Mutations in an antibody Fv against a bacterial group-specific protein

Target, group-specific protein from Bacteria: MKTLLKEHREWLNERKALLKSMEVNKNIYSVEDILISFMEFYHNVCNWYNTYQLPIIEIFQIEGSFYQSLRHDSSALLELYRRLLDFISEYNFNEPIEYVAVIDKRRVLVEEFANGEIKILKEIS

Starting Fv, numbered sequentially along each chain: VH: QVQLVQSGAEVKKPGASVKVSCKAFGYTFTNYGIHWVRQAPGQGLEWVGWIIPKEGVTRYAQKFQGRVTMTRDTSISTAYMELSRLRSDDTAVYYCARLLYPSVYAFKSWGQGTMVTVSS VL: DIQMTQSPSSVSASVGDRVTIACQASQYIDIFLNWYQQRPGKAPQLLIYKEDLLISGVPSRFSGSGSGTDFTLTINSLQPEDFATYYCQQSQGFPFTFGGGTKLEIK

Structure prediction before any mutation:
């Protein structure tokens, strides 16, 4: 069973690999390919961090919105992508996070620790 | 073990500014936002705003926008709130506070409060 | 902004009584409701977060209930140290807002 933080970290690692491939093989990827990948990354991160009201989301949203002005420049878009991906990957969840999850069709409040342990705090009706 | 220690009481005249400090102990300062909450004498609690110490990014309640400035010095684990163009209705105890966890917006740790009195 | 309305504004009670304090949000806040106790001259102290989760060290005579827009703090078998002012606070959205408070007085 994947926890939220584990799923987030795995997804970010997949994004790191994809971005590395695009950085190394620029002549294979169109600017549209890079843009689509960036938009998926940007919107998924914003959705995740809005759900948890994380304090860094405002910075991420502001800087990430500049992709609109870079949509025709592969190198600039890759630089923005790399910078934001590194920024969010370095965000530290050393303290537990608490979130509402659905397990077996029941809403539960979960506490997830940095070490991957989870604790169901209560069921929500 | 978490402690927030605030600067001492201030007496100011209308139109002046005040800067309150909040020094953090017992945790990694840059991992938590510092929130400011005030309480006028005999009144309830009012959220003023917060600062993310790592980036210095701030968010203020609209009522205070343009008059409050929140800053920090990460080298000494200290946050600051400056309120300008003081009015008599700014007389209050000003608290700094930290969340239970970074993603759980419940104020677990509070400074002792700083009384700011604005009188002519 | 989400408005938080507490009732009653004050209540008189005796040691050993059971007291309930109500808090109502102007819009849906799910379980994102916290309760604080404030003694005169002191900073608020967090009692309960996310509707009914007791903070470590808070006596079990305190309990929370509700969801959505209507919430209740219950104090069973009041003790002398419980005479204080109680605040609810929503954490669903910015700006965070507090109820007006309920002053719990002896007698």

All structures and binding effects were predicted by computer, and none was measured.

(1) With heavy Y32F and light S91I installed, the Fv was predicted to bind about as well as the starting design, which remained the baseline. Removing the tyrosine hydroxyl cost the hydrogen bond and packing with target E95. Light I91 kept the backbone hydrogen bond to target Q53, and light L53 gained contact with target K122. The mutations may have been individually neutral or may have offset each other.

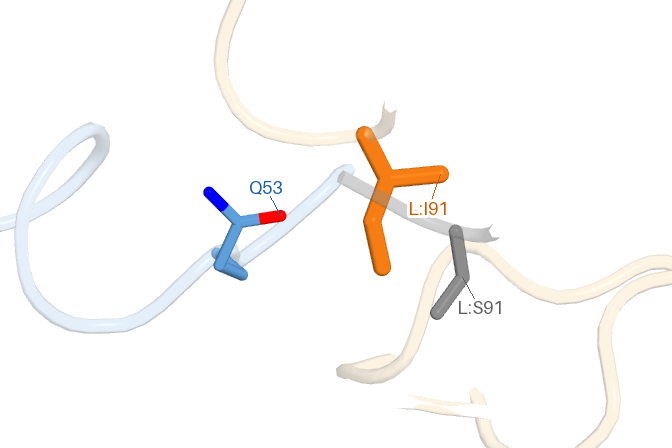
Light S91I is shown beside target Q53, with the old side chain gray, the new one orange and the target residue blue. The close-ups each come from a single predicted structure, whose polar contacts are dashed; the description keeps to bonds found in a majority of the models.

(2) The mutant bearing heavy Y101W underperformed the baseline in predicted binding. The tyrosine, in CDR-H3, had rested against target P96. The tryptophan could not be placed reliably, so excess bulk was only a possible explanation.

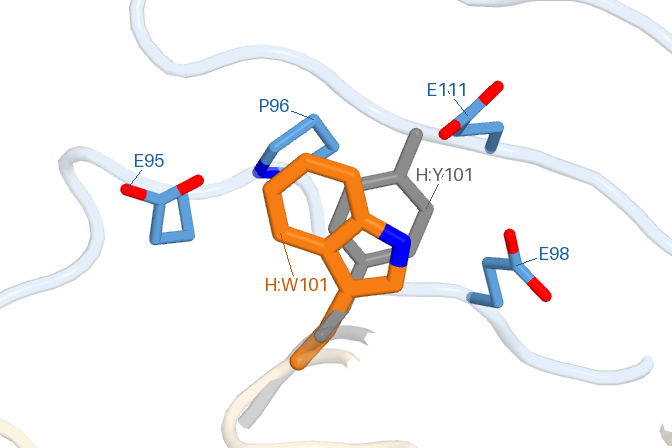
Heavy Y101W is shown with target E95, P96, E98 and E111.

(3) In mutant heavy Y101L, predicted binding was enhanced. Leucine kept the contact with target P96 and added one with target E98, although heavy S103 lost its contact with target I97. A smaller, nonaromatic side chain apparently fitted this site better. The mutant became the baseline.

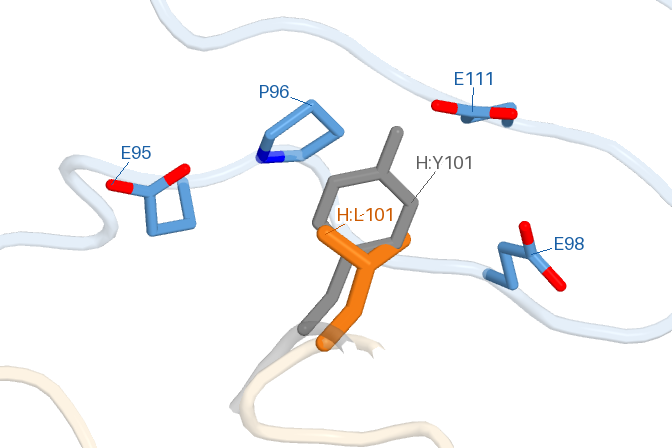
Heavy Y101L is shown with target E95, P96, E98 and E111.

(4) With heavy L101I installed, the Fv was predicted to be a far inferior binder. Leucine had packed against target P96 and E98, whereas the position of isoleucine was uncertain. Because the two are isomers, the result suggested that shape mattered: isoleucine branches at the β-carbon, closer to the backbone.

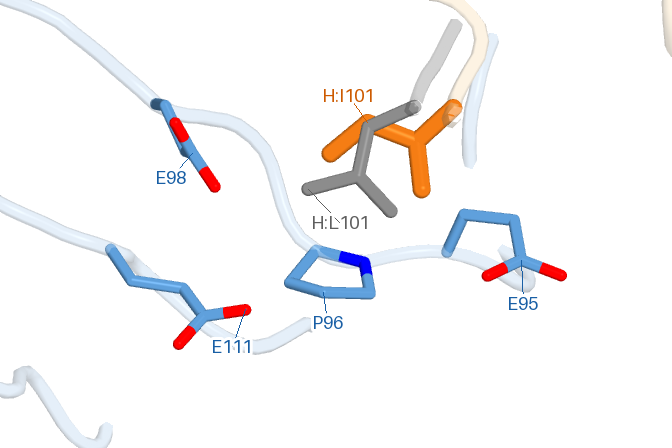
Heavy L101I is shown with target E95, P96, E98 and E111.

(5) The mutant bearing heavy S103N and light E51D outperformed the baseline in predicted binding, and both mutations were carried forward. In CDR-H3, serine had touched target L54. Asparagine packed against target L54 and I97 and hydrogen-bonded to the backbone of target Y52 and E98. In CDR-L2, the shorter aspartate gave up a salt bridge and only grazed target K122. Elsewhere, heavy N31 engaged target E95 and heavy L101 reached target E111, while light I31 left target L109. The new hydrogen bonds plausibly outweighed the losses, but neither mutation was tested alone.

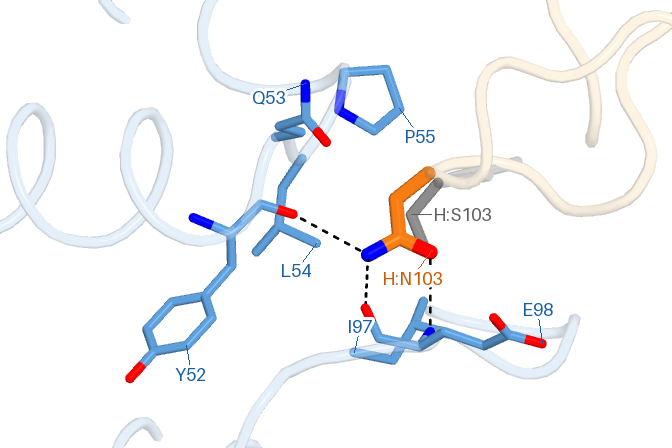
Heavy S103N is shown with target Y52, L54, I97 and E98.

(6) In mutant heavy N31R, predicted binding was preserved. The CDR-H1 asparagine had hydrogen-bonded to target E95 and packed against it. Arginine formed a salt bridge instead and also touched target N94. The cost of desolvating and ordering a long, charged side chain may have cancelled any gain, and the mutation was not kept.

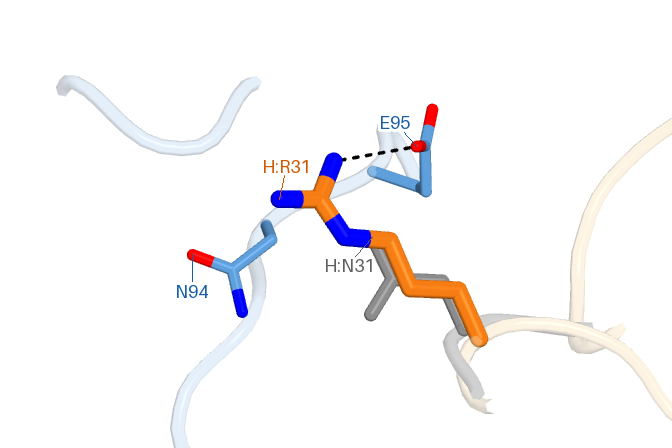
Heavy N31R is shown with target N94 and E95.

(7) With light F94K installed, the Fv was predicted to be a superior binder. The CDR-L3 phenylalanine had scarcely reached target E58, whereas lysine formed a salt bridge with it. A positive charge presumably suited this carboxylate better than a nonpolar ring did. The mutant became the baseline.

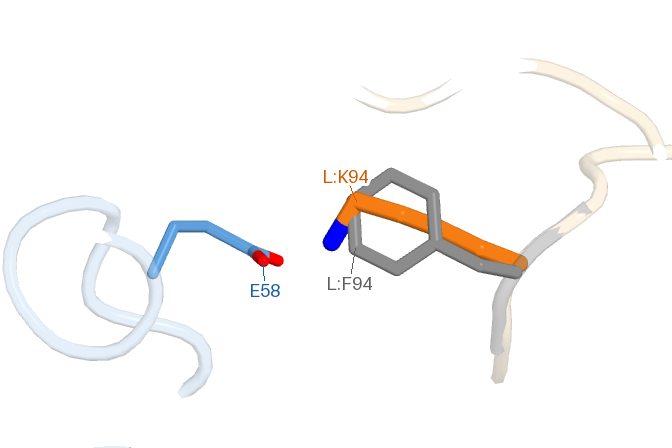
Light F94K is shown with target E58.

(8) The mutant bearing heavy N103T fell far short of the baseline in predicted binding. Threonine packed against target L54, P55 and I97 and kept the hydrogen bond to the backbone of target E98, but lost the one to target Y52. Packing also lapsed between heavy L101 and target E111, and between light D52 and target K122. Asparagine's longer amide could probably bridge two stretches of backbone that a hydroxyl could not span.

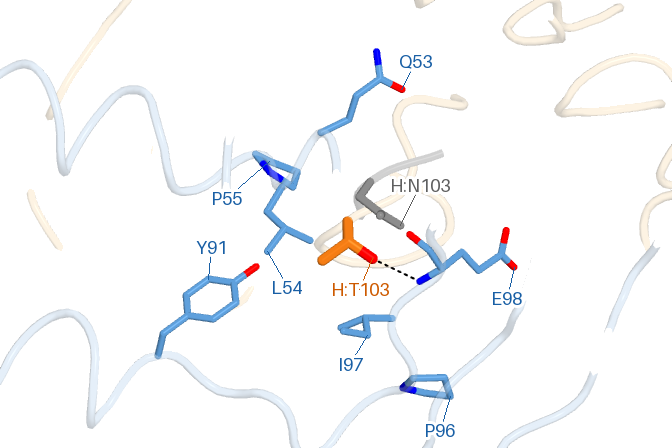
Heavy N103T is shown with target L54, P55, I97 and E98.

(9) In the mutant combining light D52N and light L53D, predicted binding was diminished. The salt bridge to target K122 moved along CDR-L2 from position 52 to 53, while light N52 hydrogen-bonded to that lysine. The leucine's contact with target L121 disappeared, as did that of heavy L101 with target E111. Relocating the charge seemingly did not repay the lost packing, though the mutations were not separated.

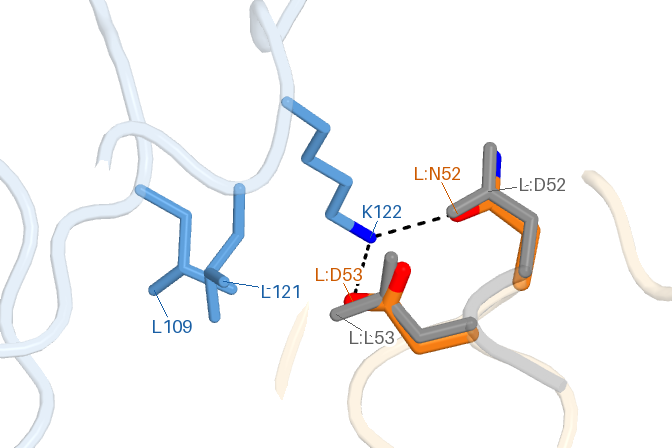
Light D52N and L53D are shown with target L109, L121 and K122.

(10) With heavy V57Y installed, the Fv was predicted to be an equivalent binder, and the baseline stood. The CDR-H2 valine had lain against target E58 and I59; tyrosine lay against target I59 and I62. Other contacts were lost, including the backbone hydrogen bond from light S91 to target Q53, so the larger ring appeared merely to trade interactions.

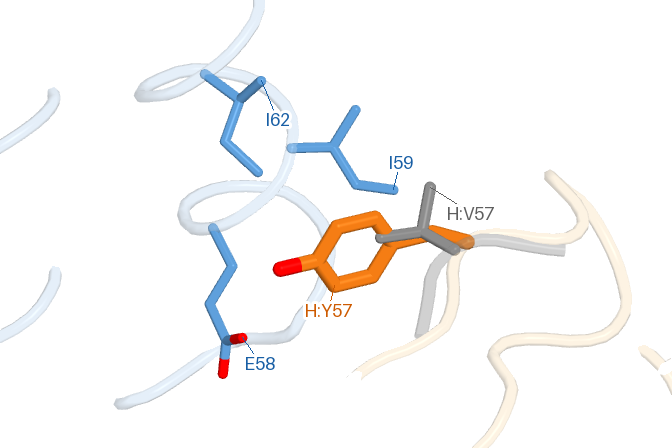
Heavy V57Y is shown with target E58, I59 and I62.

(11) The mutant bearing heavy L101Y and heavy Y105I greatly underperformed the baseline in predicted binding. Heavy Y101 kept leucine's packing partners and added a hydrogen bond to target E111. Heavy Y105 had packed against target Q53 and hydrogen-bonded to its backbone, but isoleucine only brushed that residue. Both CDR-H3 mutations may have contributed, since leucine had already surpassed tyrosine at position 101.

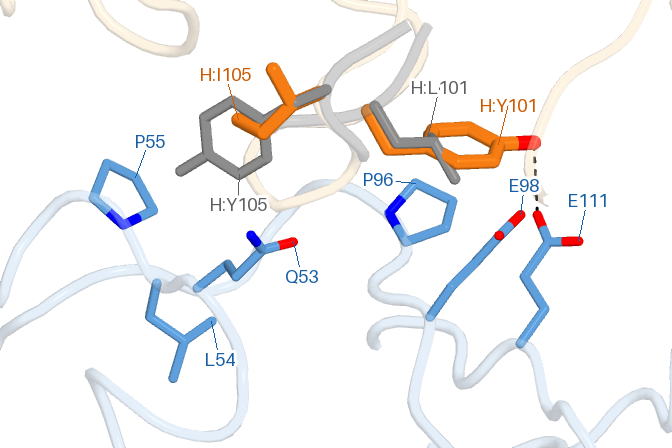
Heavy L101Y and Y105I are shown with target Q53, P96, E98 and E111.

(12) In mutant heavy W50L, predicted binding was preserved. The CDR-H2 tryptophan had covered target P55 and E58, whereas leucine made no lasting contact, and heavy I52 lost touch with target I59. This packing apparently contributed little, but without an improvement the baseline was retained.

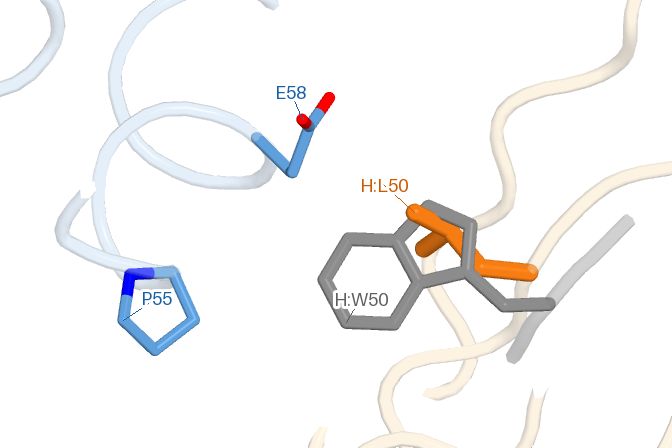
Heavy W50L is shown with target P55 and E58.

(13) With light Y49S installed, the Fv was predicted to be an inferior binder. This framework tyrosine had both packed against target E98 and hydrogen-bonded to it. Serine also carries a hydroxyl, but it made no stable contact, probably because it was too short to reach.

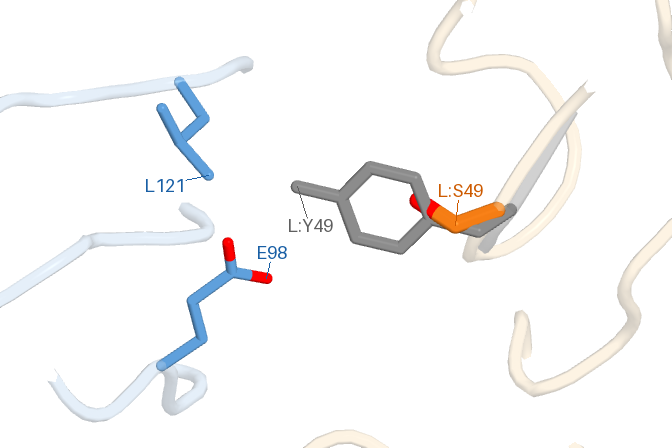
Light Y49S is shown with target E98 and L121.

(14) The mutant bearing heavy N103H and heavy V104I performed far below the baseline in predicted binding. Asparagine had linked the backbones of target Y52 and E98, and valine had rested against target E98. Neither larger replacement could be positioned with confidence, so the contacts could not explain the loss or assign it to one mutation.

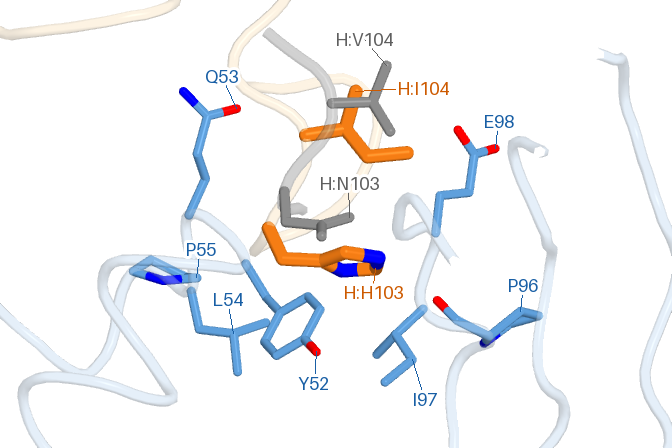
Heavy N103H and V104I are shown with target Y52, L54, I97 and E98.

(15) In mutant heavy L101V, predicted binding was diminished. Valine touched target I97 in place of leucine's partners, target P96, E98 and E111. Together with the isoleucine result, this suggested that β-branching fitted poorly here, although the contacts did not explain why valine was the less damaging.

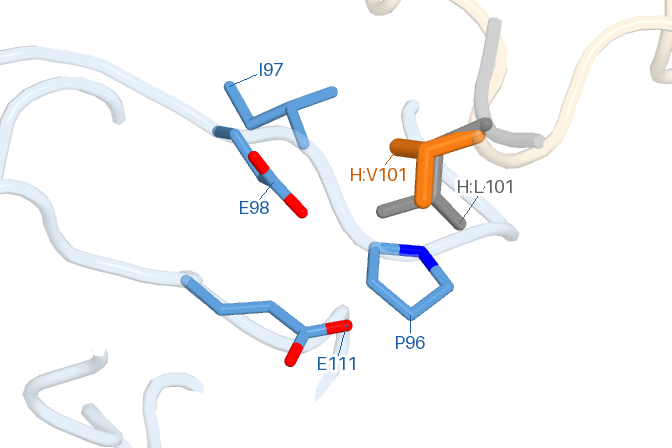
Heavy L101V is shown with target P96, I97, E98 and E111.

(16) With heavy I52L installed, the Fv was predicted to be an equivalent binder, and the mutation was not kept. The CDR-H2 isoleucine had packed against target E58 and I59, while leucine met target P55 and I59. This surface seemed to accept either shape.

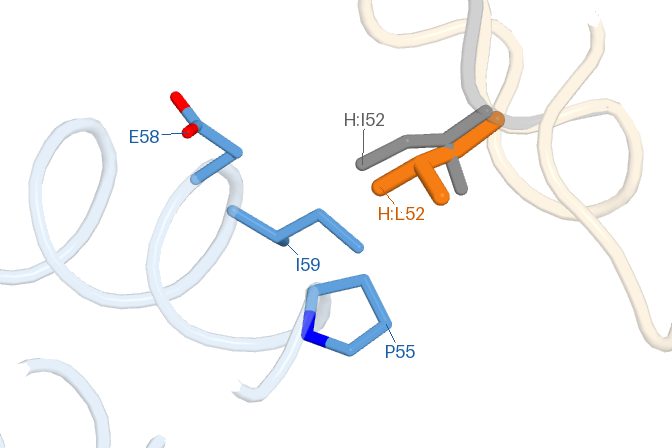
Heavy I52L is shown with target P55, E58 and I59.

The best design was mutant 7, which carried heavy Y101L and S103N with light E51D and F94K. It was predicted to bind far better than the starting Fv, and its interface was modelled with confidence.

Final Fv: VH: QVQLVQSGAEVKKPGASVKVSCKAFGYTFTNYGIHWVRQAPGQGLEWVGWIIPKEGVTRYAQKFQGRVTMTRDTSISTAYMELSRLRSDDTAVYYCARLLLPNVYAFKSWGQGTMVTVSS VL: DIQMTQSPSSVSASVGDRVTIACQASQYIDIFLNWYQQRPGKAPQLLIYKDDLLISGVPSRFSGSGSGTDFTLTINSLQPEDFATYYCQQSQGKPFTFGGGTKLEIK

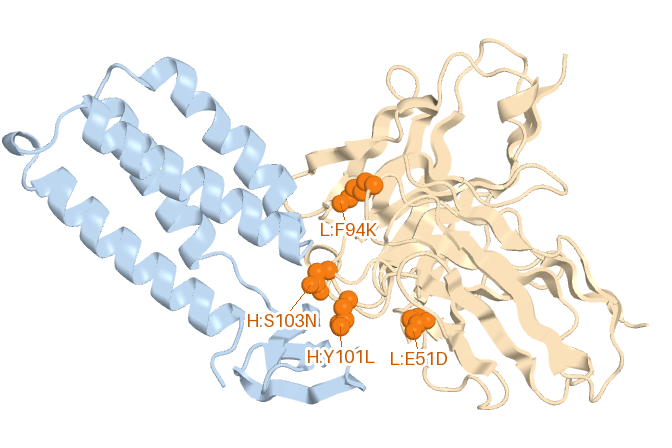
The final complex is shown with the target pale blue, the binder pale orange and the side chains that differ from the start as orange spheres.

The predictions favored, above all, a closely fitted CDR-H3. Heavy position 101 did best with leucine against target P96, E98 and E111, and heavy position 103 with asparagine bridging the backbones of target Y52 and E98. Heavy Y105, beside target Q53, may also have mattered, though it was never changed alone. In the light chain, the predictions favored tyrosine at 49 to reach target E98, lysine at 94 to pair with target E58, and an acidic 52 together with a hydrophobic 53 beside target K122 and L121. Heavy positions 31, 50, 52 and 57 tolerated the replacements tried. The changes to avoid were aromatic or β-branched residues at heavy 101, loss of the amide at heavy 103, a short side chain at light 49, and moving the negative charge from light 52 to 53.